Designing a minibinder against the LeuA allosteric domain

The target is a bacterial protein containing the allosteric (dimerisation) domain of 2-isopropylmalate synthase, LeuA.

Target sequence: MKLSLYQVHAVTEGTDAQATVSVKIEENDRTTVGQSADTDTLVASANAYLNALNKMLIKREKKSLYKNIEHQKIKGGV

Starting binder sequence: SIAEPFAEVLEVAKTSPGLRRAVARFVDVIKSGEPTLKTTAENLREIIEQAKKEGMSPNTIARAEDAVKALQ

Folding the sequences together gives this model.
Amino acid sequence: MKLSLYQVHAVTEGTDAQATVSVKIEENDRTTVGQSADTDTLVASANAYLNALNKMLIKREKKSLYKNIEHQKIKGGV
Amino acid sequence: SIAEPFAEVLEVAKTSPGLRRAVARFVDVIKSGEPTLKTTAENLREIIEQAKKEGMSPNTIARAEDAVKALQ
Repeated sequence: MKLSLYQVHAVTEGTDAQATVSVKIEENDRTTVGQSADTDTLVASANAYLNALNKMLIKREKKSLYKNIEHQKIKGGV
Repeated sequence: SIAEPFAEVLEVAKTSPGLRRAVARFVDVIKSGEPTLKTTAENLREIIEQAKKEGMSPNTIARAEDAVKALQ
């Protein structure tokens, strides 16, 4: 895997506003982007990467993950 | 989603110096440009071990451990 983009977008610079972090990872012919917003840029960065990674894993192991996700059923929706 | 079990852990990292340092090392690896599933799992395990030392809920720890196991 390769990180191809790491961007931080502050809503208002130098204030208590949120920072949005975007992480793009590339593997072979696949790319995924994860985003997270938090007042703590470190936390936003970690979350953004995990979001991108989760999407990449779904693409790589689609049959296996798809099977598990469908079996779990999403009963607990709101 | 591998991010969901870590939401609580990352929230604690905002105020816990030890956990914050573990998360900072993870982010440093990410920003270095070539994270692998192996290095991701290694860093997430370090974060989990620190969360255990801080007495975080066993339920939270178990879910995070399951997520890391799925990376392998």

All structures and outcomes here are computed rather than measured, with each effect judged by comparing predicted interfaces.

Q: Trial 1 makes R20I, V23D and L71F in the starting binder, which is the first parent sequence. What happens?

A: Predicted affinity falls sharply, and the parent sequence stays. Binder R20 originally forms a salt bridge with target D40 and joins binder V23 against target L42, while binder L71 only grazes the target. The mutant cannot be placed reliably, so its contacts are unknown. Losing a charge pair and putting a carboxylate beside a leucine are both plausible costs.

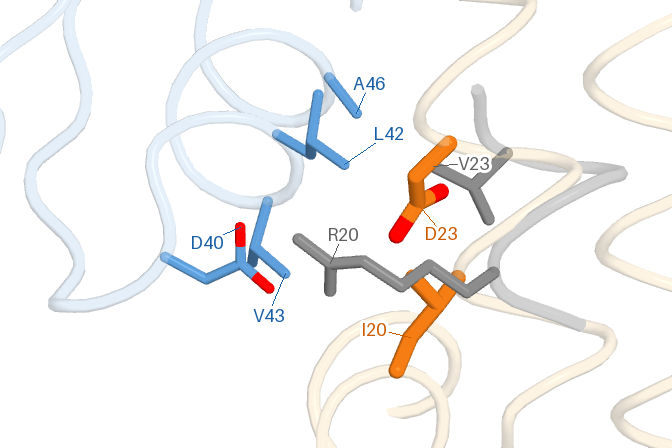
Binder V23D and R20I near target D40, L42, V43 and A46, with old side chains gray, new ones orange and target residues blue. These views use one predicted model apiece and draw its polar contacts as dashes; some don't hold up in repeat predictions, and the text doesn't count them.

Q: How does the binder fare with I2V and F26K in trial 2?

A: It comes out behind in the prediction, so neither mutation is kept. Binder V2 retains the backbone hydrogen bond to target N54 but touches target L53 instead of L50. Binder K26 still meets target Y49 and L50 but loses A46. A charged side chain probably suits this nonpolar patch poorly, though the two mutations are not separated.

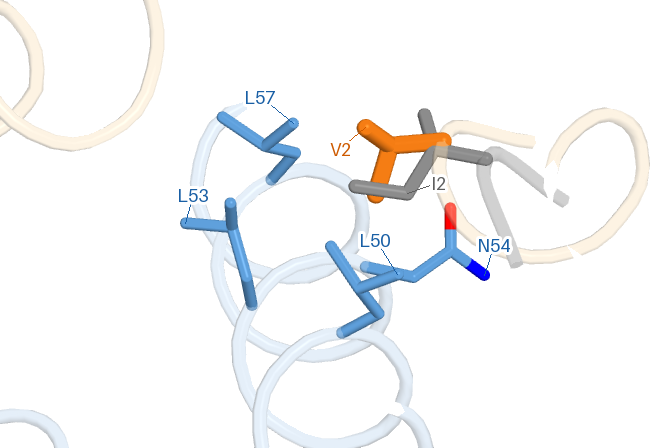
Binder I2V beside target L50, L53, N54 and L57.

Q: Trial 3 gives the binder E4D, E11K and A24S. What is the effect?

A: Predicted affinity holds about level, and the parent sequence stays. Binder position 4 has no steady target contact either way, and S24 touches target L42 as the alanine does. E11K removes a negative charge near target D38, but the lysine finds no lasting partner.

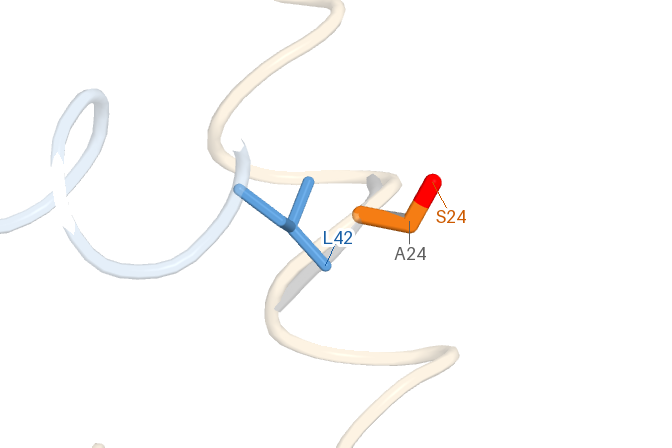
Binder A24S beside target L42.

Q: What follows from binder mutations L10F, A24R and P35A in trial 4?

A: Predicted affinity rises, and all three enter the parent sequence. Where binder L10 reaches only target A46, F10 spreads over V43, A46, N47 and L50 on the target helix. Binder positions 24 and 35 keep their respective partners, target L42 and Y49, while binder L44 eases off target L50. The ring's broader coverage is the likeliest explanation, although it is not tested alone.

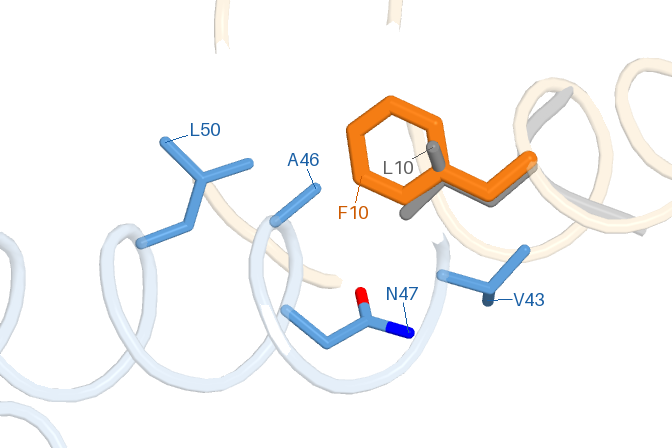
Binder L10F with target V43, A46, N47 and L50.

Q: Trial 5 puts E4D and V12E into the binder. Where does that leave it?

A: It is roughly even with the parent sequence in the prediction, and is not adopted. Neither position holds a steady target contact before or after. Binder F26 loses touch with target L50, at no evident cost.

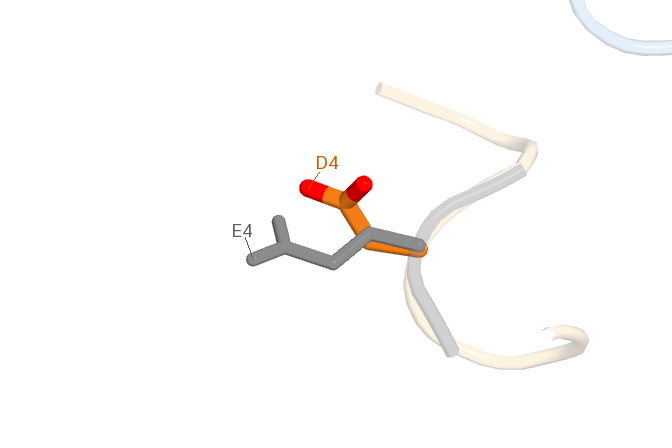
Binder E4D, with no target residue close enough to draw.

Q: What do F26L and K31R do to the binder in trial 6?

A: Predicted affinity is about unchanged, and the parent sequence stays. Binder R31 rests against target Y6 just as the lysine does. Binder L26, however, gives up the ring's contacts with target A46, Y49 and L50. The contacts do not explain why that loss is tolerated.

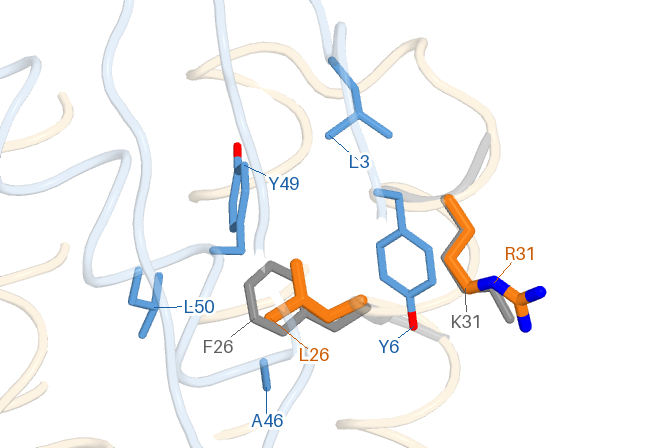
Binder F26L and K31R near target Y6, A46, Y49 and L50.

Q: Trial 7 pairs binder mutations K14E and I30W. How does the design compare?

A: It comes out behind in the prediction and is dropped. Binder E14 still touches target D40 and V43, but the salt bridge to target D38 becomes a meeting of like charges. Binder W30 reaches beyond target Y49 to target L3, Y6, V23 and S45, while binder A35 and T40 stop resting against that Y49. Repulsion, crowding by the tryptophan or both may outweigh the added contact.

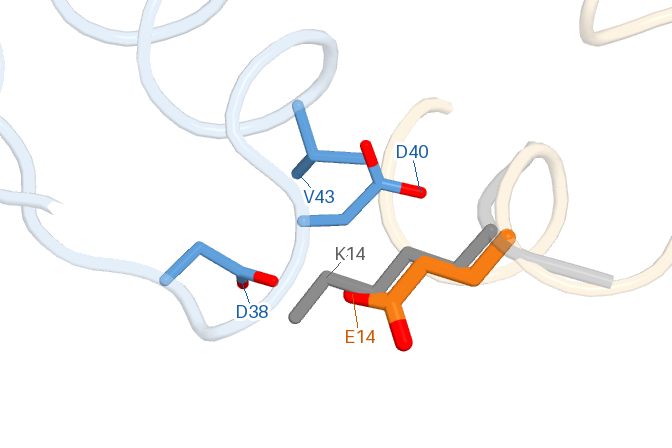
Binder K14E near target D38, D40 and V43, with the old binder laid onto the new pose.

Q: What is the result of binder T40E and L44F in trial 8?

A: Predicted affinity falls, and both are discarded. Binder E40 stays against target Y49 but lacks the threonine's hydrogen bond to it. Binder F44 gains a hold on target L50 and L53, yet binder F10, F26 and A35 lose target V43, L50 and Y49, respectively. The missing bond may matter, and the larger ring may displace its neighbours.

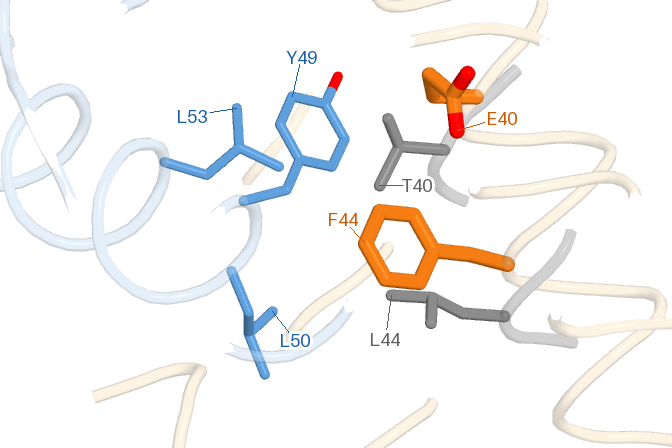
Binder T40E and L44F with target Y49, L50 and L53.

Q: Trial 9 introduces E11Q and G33K into the binder. What happens?

A: The design comes out ahead in the prediction and becomes the parent sequence. Neutral binder Q11 hydrogen-bonds to target D38, replacing a like-charge pairing. Binder K33 lies against target L3 and L5, presumably using its long hydrocarbon stem, where glycine hardly reaches the target. Either mutation could account for the gain, which comes despite binder V23 leaving target L42.

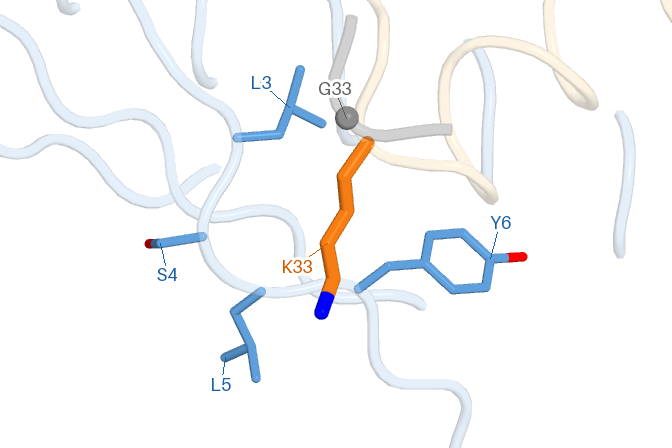
Binder G33K beside target L3, S4, L5 and Y6.

Q: How does the binder respond to L37M and T39S in trial 10?

A: Its predicted affinity falls, so the parent sequence stays. Binder M37 touches target L53 as the leucine does, and binder position 39 has no stable target contact in either form. Elsewhere binder K33 loses target L5, while binder V23 and L71 gain target L42 and L53. These mixed shifts offer no clear explanation.

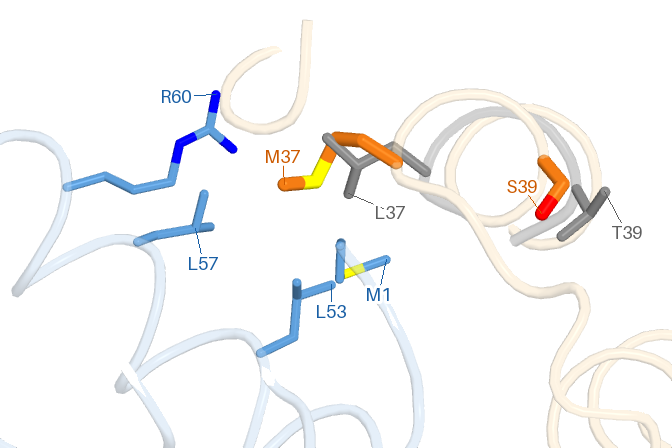
Binder L37M and T39S with target M1, L53, L57 and R60.

Q: Trial 11 applies Q11E, K33G and A35P to the binder. What is the outcome?

A: The prediction puts it behind, and it is set aside. All three mutations restore starting residues. Binder E11 again brings negative charge near target D38, and G33 merely brushes target L3 and loses L5. Binder P35 keeps contact with target Y49. This agrees with trial 9, without showing which position matters most.

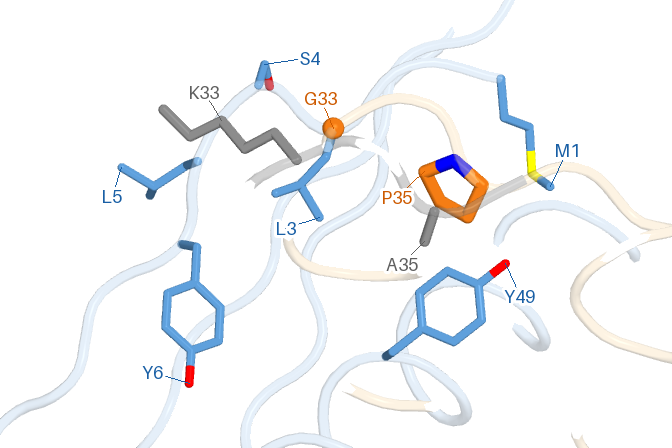
Binder K33G and A35P near target L3, L5, Y6 and Y49.

Q: What comes of binder S1G, F10I and K31E in trial 12?

A: Predicted affinity falls, and none is carried forward. Binder I10 keeps target V43 and A46 but no longer reaches N47 or L50. Binder position 1 still only skims target N54, and E31 still meets target Y6. The reduced coverage at position 10 fits trial 4, though the charge reversal at 31 may contribute.

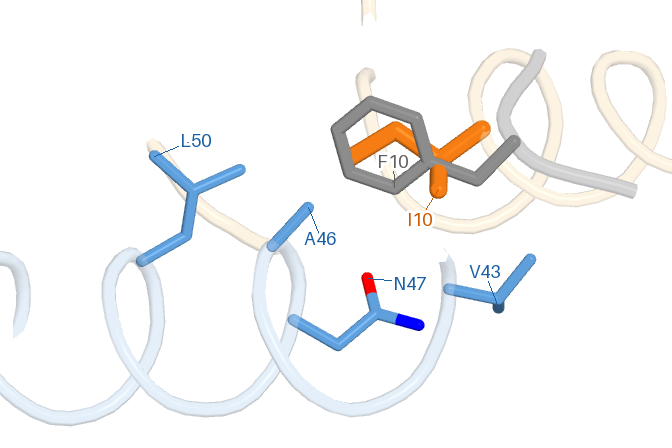
Binder F10I with target V43, A46, N47 and L50.

Q: Trial 13 combines Q11K, F26N and A35L in the binder. How does it fare?

A: It comes out far behind in the prediction and is dropped. Binder K11 loses the hydrogen bond to target D38, and N26 loses target A46, Y49 and L50. Binder L35 adds target L3, but binder K33 leaves L3 and L5, suggesting competition for space. Since leucine at 26 loses the same contacts in trial 6 without evident harm, any cost of asparagine there more likely reflects its polarity.

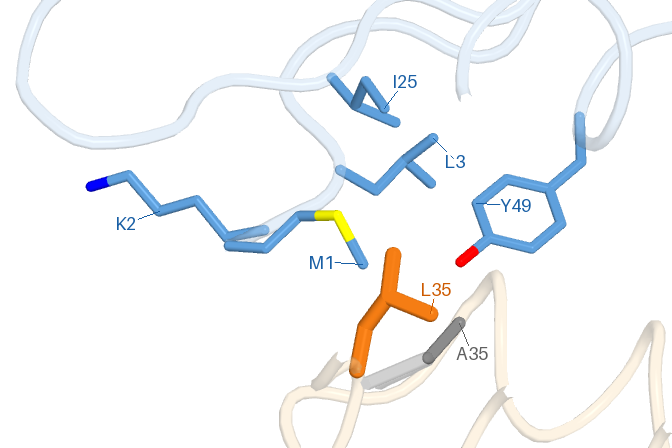
Binder A35L among target M1, K2, L3, I25 and Y49.

Q: What do binder mutations R24S, V27I and K33G produce in trial 14?

A: A fall in predicted affinity, leaving the parent sequence in place. Binder S24 keeps target L42, and I27 keeps target L42, S45 and A46. Binder G33 gives up the lysine's hold on target L3 and L5, a loss shared with trial 11 and a plausible cause. Binder F26 also slips off target A46 and L50, perhaps nudged by the larger I27.

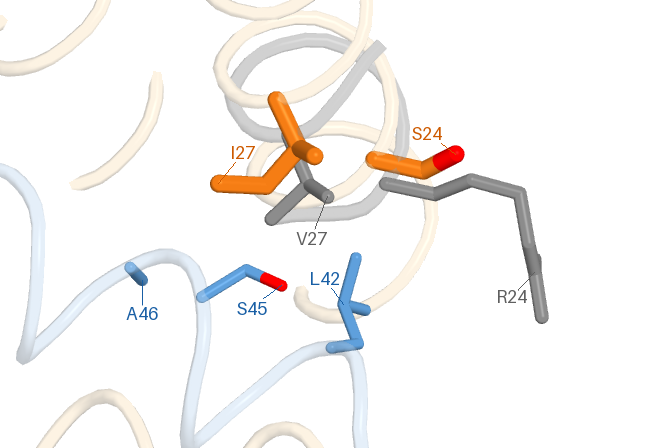
Binder V27I and R24S beside target L42, S45 and A46.

Q: Trial 15 brings S1E, V27T and K31T to the binder. What is the effect?

A: Predicted affinity falls steeply, and the mutations are discarded. Binder T27 retains target L42 but loses S45 and A46. Threonine is close to valine in shape, so its hydroxyl may be unwelcome on this largely nonpolar surface. Binder positions 1 and 31 keep their partners, but binder I30 and K33 come away from the target strand at Y6, L3 and L5, so the cost may be spread out.

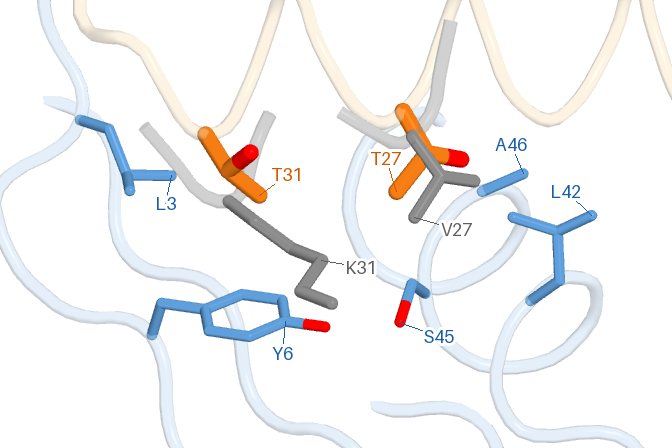
Binder V27T and K31T with target L3, Y6, L42, S45 and A46.

Q: Where do K31R and A35V put the binder in trial 16?

A: Behind in the prediction, so the parent sequence stays. Binder R31 and V35 keep target Y6 and Y49, respectively, but binder I30 loses target Y6 and binder K33 loses target L5. K31R is tolerated alongside F26L in trial 6, which casts some suspicion on the bulkier, branched valine.

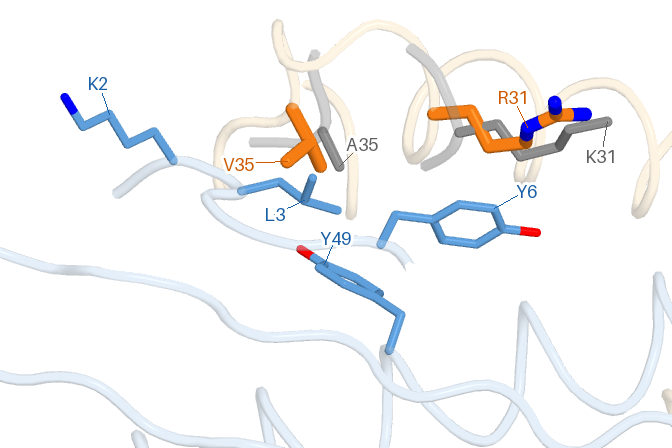
Binder A35V and K31R near target K2, L3, Y6 and Y49.

Q: Trial 17 makes K31A and M56F in the binder. What happens?

A: Predicted affinity rises, and both join the parent sequence. Binder A31 still touches target Y6, while binder position 56 has no steady target contact before or after. Binder A35 gains target L3 and binder L71 gains target L53, though binder F6 loses target L50. The smaller alanine may let the binder settle closer, or F56 may adjust its fold, but the contacts do not decide between these.

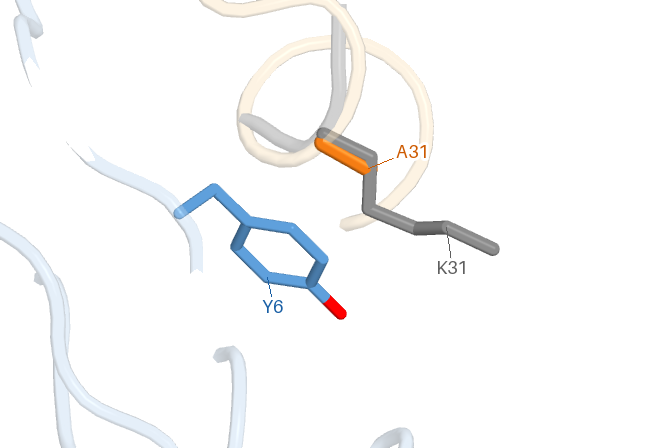
Binder K31A beside target Y6.

The design from trial 17 is the best overall and comes out far ahead of the start in the prediction, with a confidently modelled interface. It carries L10F, E11Q, A24R, K31A, G33K, P35A and M56F.

Final binder sequence: SIAEPFAEVFQVAKTSPGLRRAVRRFVDVIASKEATLKTTAENLREIIEQAKKEGFSPNTIARAEDAVKALQ

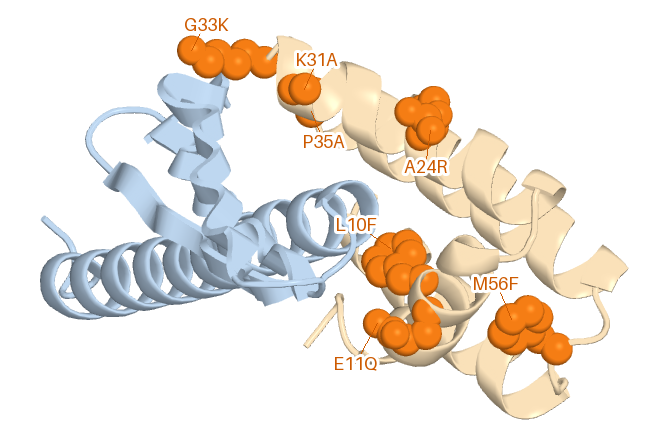
The whole final complex, with the target pale blue, the binder pale orange and side chains that differ from the start as orange spheres.

Because every trial changes several residues, the preferences of single positions are inferences. The predictions favor nonpolar coverage of the target helix from L42 to L57: an aromatic ring at binder position 10, valine at 27, leucine at 37 and a hydrophobic residue at 26, where phenylalanine and leucine both appear acceptable. Binder I2 adds a backbone hydrogen bond to target N54, and binder T40 a hydrogen bond to target Y49.

At the target's acidic D38 and D40, they favor positive charges at binder positions 14 and 20 and a neutral hydrogen-bonding partner at 11. Along the target strand bearing L3, L5 and Y6, they favor binder I30, a long side chain such as lysine at 33, and alanines at 31 and 35. They weigh against acidic residues facing target D38, polar residues at binder positions 23, 26 and 27, and added bulk at 30, 35 or 44, where new contacts tend to come with the loss of existing ones.